Target, an ECF-subfamily RNA polymerase sigma-70 factor from Bacillales: MKQDLFHELYTGCSKQVYAYLLGRTSSKDTAADLLHDVFLRIWNRMEVAERIPAEQRLYWIFSIASNRVKDHYRNSGNRKQAEEQIRGRHQATPSGDLSSLLAAREQFNELESAIGGLPEEFRCMLIMKAVGGMNSNQIGDALGIPAGTVRYKLSQARGLLVRQLGLLETEAAAGRRKTNG

Starting minibinder, 93 residues: MSESEFDEKQAAYGLAFLYFMLWLERRFGIRLSEDEEEFLLRRLHERRRGFDPEDARRVFEEVFRDIERRHGFSPEERREALRFIRALVRRVQ

The site was mostly helical. It included the target's K15 and K28 near the N-terminus, a hydrophobic stretch around F108, L111, V131 and L161, and a polar patch containing K129, N135, S136, R151 and R158. The binder met it mainly with its first two helices. All structures and changes in binding described here were predicted by computation, and none was observed in an experiment. Each variant was built on the best design so far, called the parent, and compared with it.

With D7->M, in the binder's first helix, the modelled interaction got stronger. The aspartate had made no lasting contact, whereas methionine lay against the target's S14, K15 and Y18. A flexible, nonpolar side chain can cover an aromatic ring and the carbon stem of a lysine, which probably explained the gain. It came even though binder E8 now sat near the like-charged target D29. This variant became the parent.

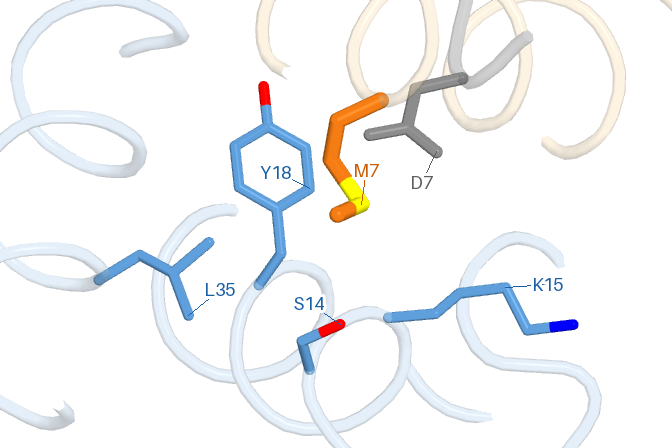
D7->M beside target S14, K15, Y18 and L35, with the old side chain in gray, the new one in orange and target residues in blue. These views use one predicted model apiece and draw its polar contacts as dashes; some don't hold up in repeat predictions, and the text doesn't count them.

E37->D + L41->F, both in the second helix, was predicted to bind better. The shorter D37 kept the salt bridges to target K129 and R158, and F41 rested on target K129 and A130 as the leucine had. Nearby, binder E34 and D35 gained salt bridges to target R158 and R151, respectively, and binder E38 gained a hydrogen bond to the backbone of target S136. A better-seated acidic cluster or the broader ring could have helped, but neither replacement was tried alone. Both were carried forward.

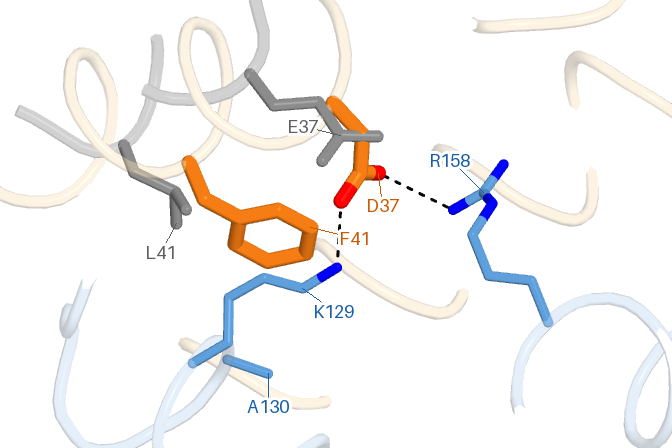
E37->D + L41->F with target K129, A130 and R158.

The first-helix pair S4->R + A16->Q was predicted to be advantageous. Serine had not engaged the target, but arginine reached the target's D29 and D33, forming salt bridges, and leaned on its A32. Position 16 held no contact before or after. Binder Q10 also gained a hydrogen bond to the backbone of target V131. Charge pairing by R4 was the likelier explanation, although the variant did not isolate it. The parent took on both replacements.

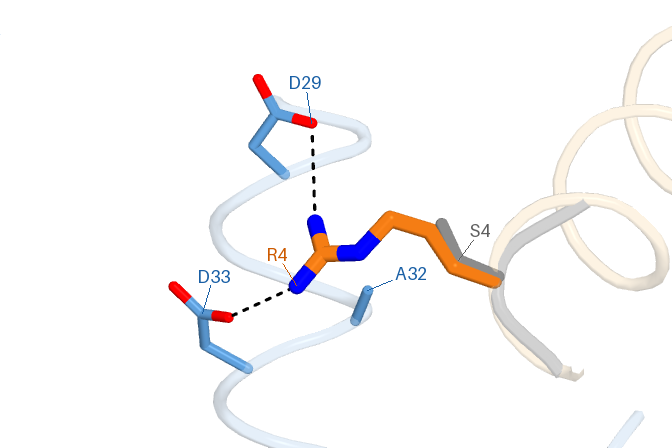
S4->R with target D29, A32 and D33.

Y19->F + R26->Q left the modelled interaction about as strong as before. In the first helix, Y19 had touched target Q107, L111 and L165, and phenylalanine kept Q107 and L111 while trading L165 for F108. Further along, Q26 lay against target V162 and L167 where the arginine had met G166. These looked like exchanges of comparable contacts, and the parent was retained.

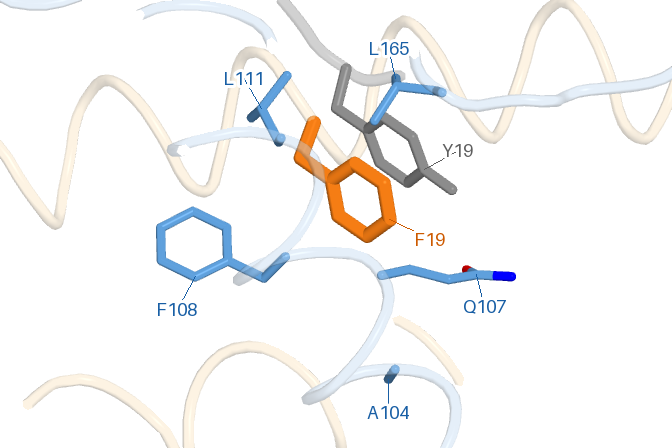
Y19->F with target A104, Q107, F108, L111 and L165.

On its own, Y19->F was predicted to be tolerated, with no gain. The phenyl ring kept target Q107, L111 and L165 and added F108. The tyrosine hydroxyl therefore seemed dispensable, as fits a largely hydrophobic patch where the ring does the work. The parent kept its tyrosine.

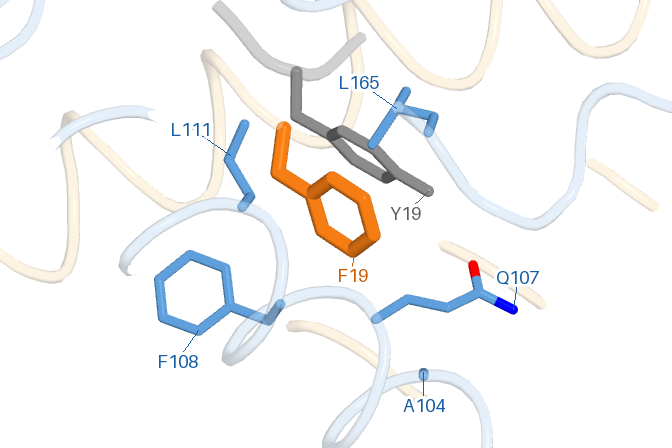
Y19->F near target Q107, F108, L111 and L165.

Predicted binding hardly changed with R91->A, in the binder's C-terminal loop. The arginine had no persistent partner in the parent. Alanine settled against target A104 and R105, with a backbone hydrogen bond to R105, and binder V92 reached target F108. Such contacts at a chain end may have been too peripheral to matter, and the replacement was not kept.

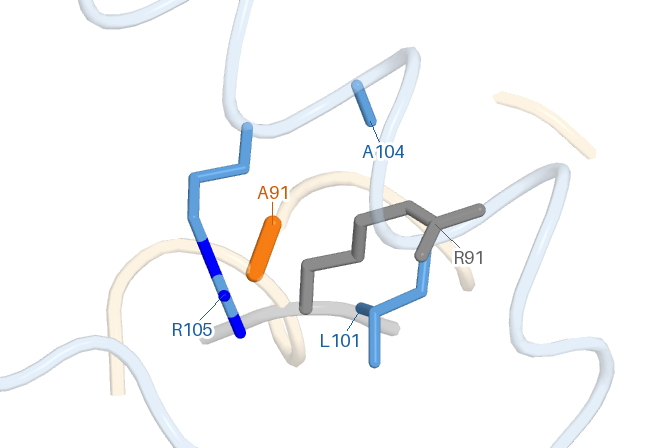
R91->A with target L101, A104 and R105.

E38->D, in the second helix, was also neutral in the model. Glutamate had touched target N135 and hydrogen-bonded to both the side chain and backbone of S136. Aspartate, one carbon shorter, stayed against N135 but gave up S136 for a salt bridge with target K129. One polar partner apparently made up for the other, and E38 remained.

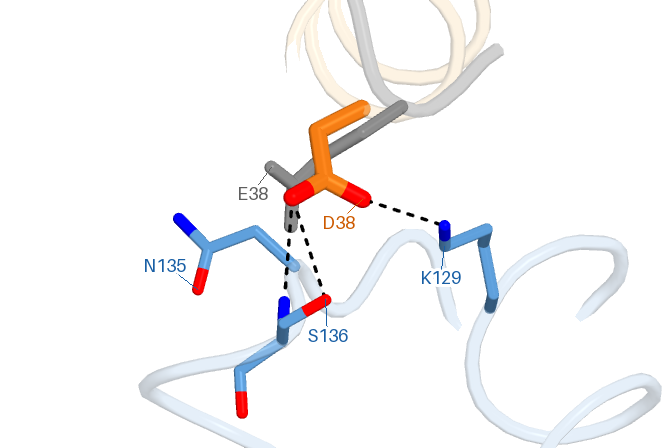
E38->D with target K129, N135 and S136.

G14->Q, in the middle of the first helix, was predicted to bind far worse. Glycine had only grazed target A130. Glutamine pressed against target V131, and the binder moved on the target. Binder M7 lost target K15, Q10 lost its hydrogen bond to the V131 backbone, and L18 lost target L126. The helix seemed to pass too close here to accommodate a long side chain, so one new contact disturbed its neighbors on both sides. The variant was discarded.

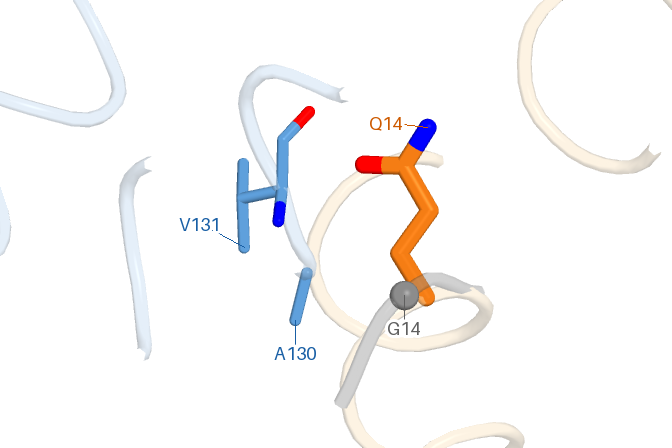
G14->Q with target A130 and V131.

The modelled interaction got weaker with E34->K + E38->Y, both in the second helix. E34 had formed salt bridges with target K129 and R158 and touched R151 and L154, whereas lysine kept only the contact with R151. Y38 still met target N135 but made no hydrogen bonds to S136. Binder L32 and D37 each lost a contact with target R158 as well. Putting a positive charge into a basic patch while removing a second acid was a plausible cause, though the share of each replacement was unknown. Neither was kept.

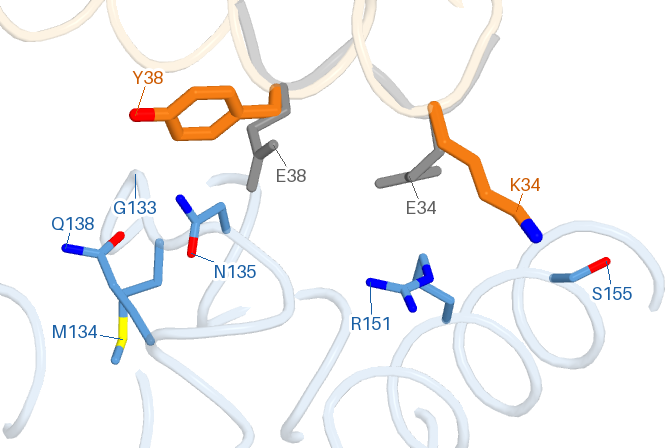
E34->K + E38->Y near target N135, R151 and S155, with the old binder laid onto the new pose.

R4->F + R27->E, at opposite ends of the first helix, was predicted to be severely damaging. Phenylalanine touched target A32 and L35 but could not replace the arginine's salt bridges to D29 and D33. R27 had only brushed target A173, while E27 touched target R176 and lay close to the negative E169. Binder M7 and Q10 also came away from target K15, and Q10 lost its bond to the V131 backbone. Lost attraction at one end and new repulsion at the other could both have contributed. The parent stayed as it was.

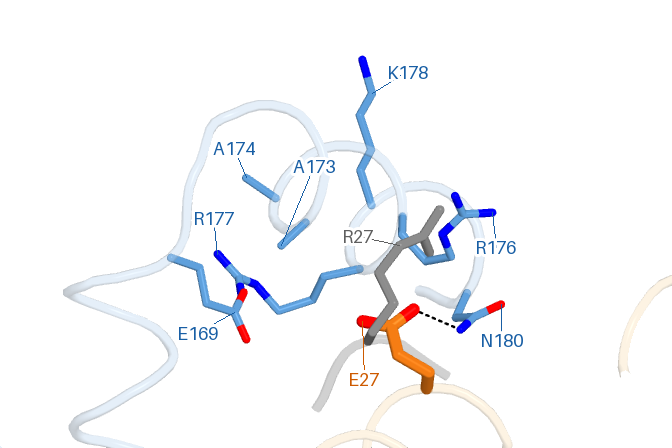
R27->E near target E169, A173 and R176.

Combining R26->Q + R91->A gave no clear change in predicted binding. Q26 again exchanged target G166 for V162 and L167, and A91 again met target A104 and R105. The binder shifted, with its L18 leaving target L126 and its L32 losing the backbone hydrogen bond to target R158. Gains at the edges may have balanced these losses, and the pair was set aside.

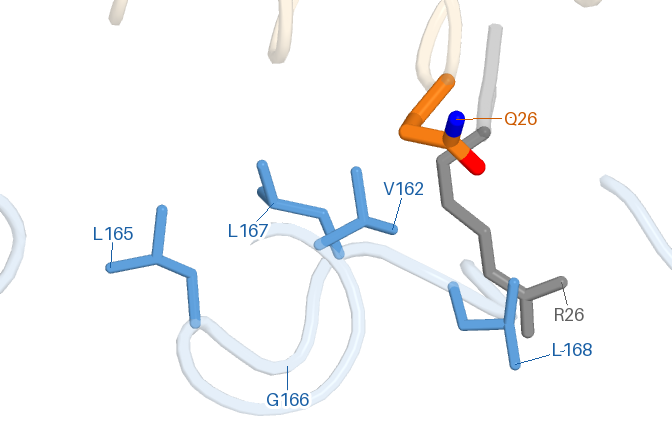
R26->Q with target V162, L165, G166 and L167.

G72->P was predicted to be tolerated without improving binding. This binder loop position had no regular contact with the target as either residue. Binder R26 gained a contact with target V162 and a salt bridge to E169, but the contacts did not show how a distant proline would cause that. It was not adopted.

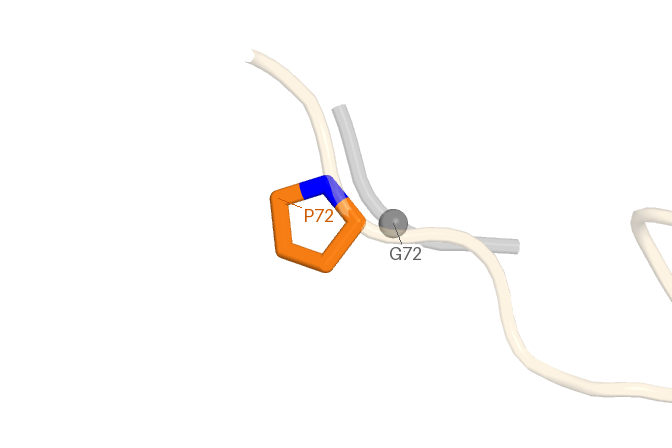
G72->P, with no target residue close enough to be drawn.

For R26->Q alone, the modelled interaction was essentially unchanged. Glutamine once more lay against target V162 and L167 instead of G166. Elsewhere, binder L15 gained target I115, while D37 rested less closely on target R158. Position 26 evidently did not need a positive charge, but R26 stayed in the parent.

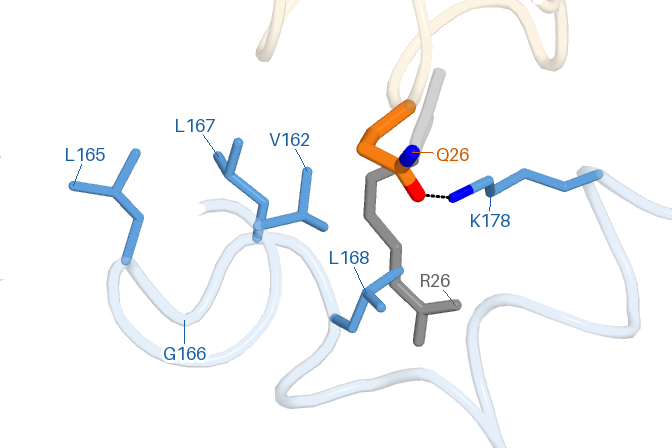
R26->Q near target V162, G166, L167 and K178.

E3->I + L18->Y, both in the first helix, was predicted to bind about as well as the parent. Isoleucine could not keep the glutamate's hydrogen bond to target Y10 and only skimmed the surface. The larger Y18 retained target L126 and A130 and extended to L111 and L161. Meanwhile, binder L32, E34 and D37 each lost an interaction with target R158. Wider hydrophobic coverage may have offset the polar losses, and neither replacement was carried forward.

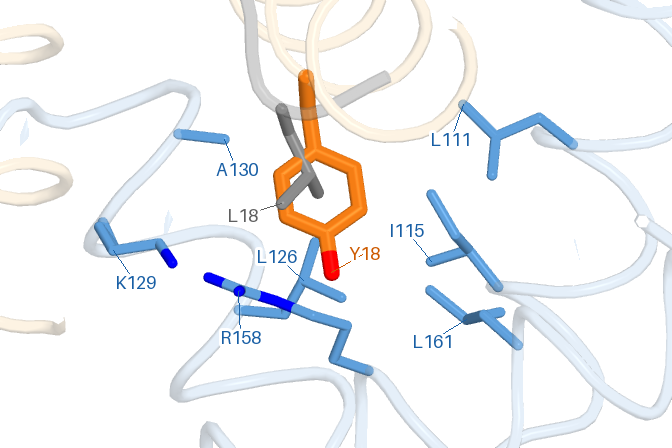
L18->Y with target L111, I115, L126, A130 and L161.

Reversing a charge in the third helix with R58->E made no appreciable difference to predicted binding. Neither side chain engaged the target, which suggested that charge mattered little this far from the interface. The parent was unchanged.

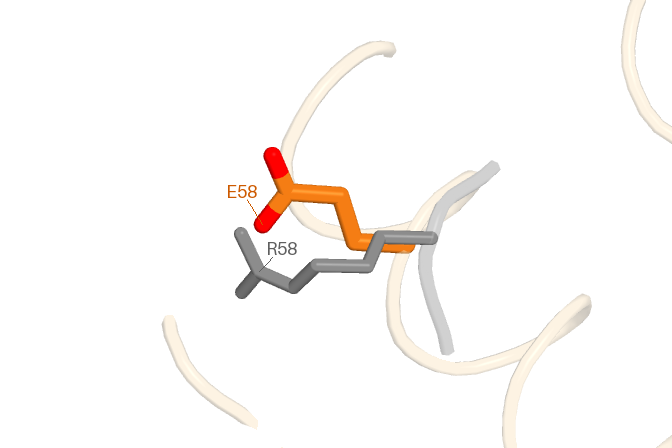
R58->E, with no target residue within drawing range.

Q16->N + S33->V was likewise predicted to be neutral. Position 16 still had no partner. In the loop between the first two helices, S33 had been at the fringe of target R158, and V33 hydrogen-bonded to it through the backbone while binder L32 lost its equivalent bond. The binder's placement changed, and its Y19 left target Q107 and L165. The backbone bond seemed merely to have moved one residue along, and the variant was not kept.

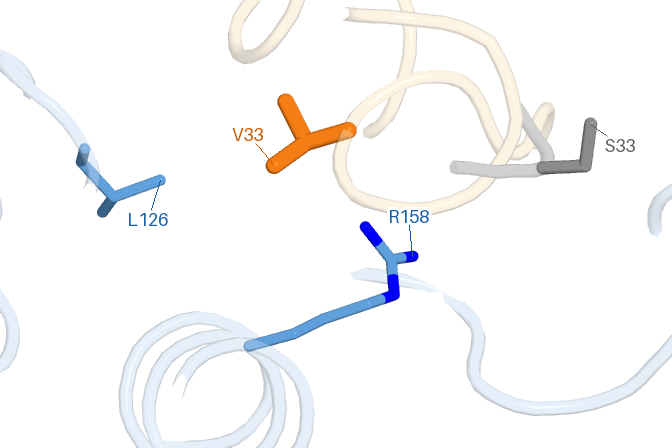
S33->V with target L126 and R158, with the old binder laid onto the new pose.

The best design overall carried S4->R + D7->M + A16->Q + E37->D + L41->F. It was predicted to bind far better than the start, and its interface was modelled with confidence.

Final sequence: MSEREFMEKQAAYGLQFLYFMLWLERRFGIRLSEDEDEFLFRRLHERRRGFDPEDARRVFEEVFRDIERRHGFSPEERREALRFIRALVRRVQ

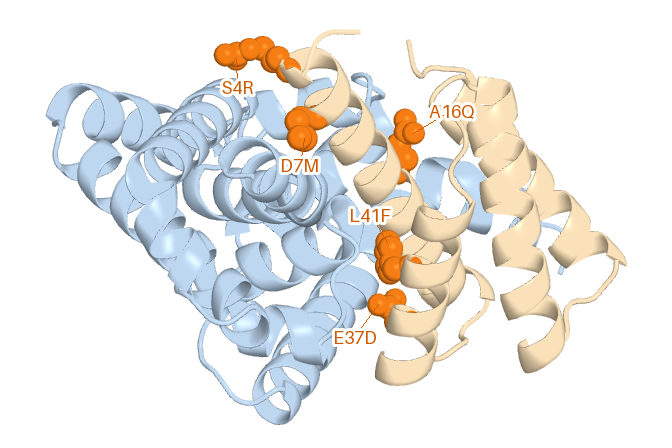
The whole final complex, with the target in pale blue, the binder in pale orange and side chains that differ from the start as orange spheres.

The predictions favored a first helix with arginine at position 4, facing target D29 and D33, and a flexible nonpolar residue such as methionine at 7, against target S14, K15 and Y18. Beyond these, binder L15, L18, Y19 and L22 covered the hydrophobic surface around target L111, L126, V131 and L161, and either tyrosine or phenylalanine served at 19. On the second helix, the predictions favored acids at 34 and 37 for target K129 and R158, an acid of either length at 38, and a hydrophobic residue such as phenylalanine at 41, over target K129 and A130. Only the methionine's benefit was isolated, since the other favorable replacements came in pairs. Positions 16, 26, 58, 72 and 91 appeared to accept the alternatives tried. The model argued against a long side chain in place of G14, against exchanging the acids at 34 and 38 for lysine and tyrosine, and against removing R4 while placing an acid at 27, near target E169.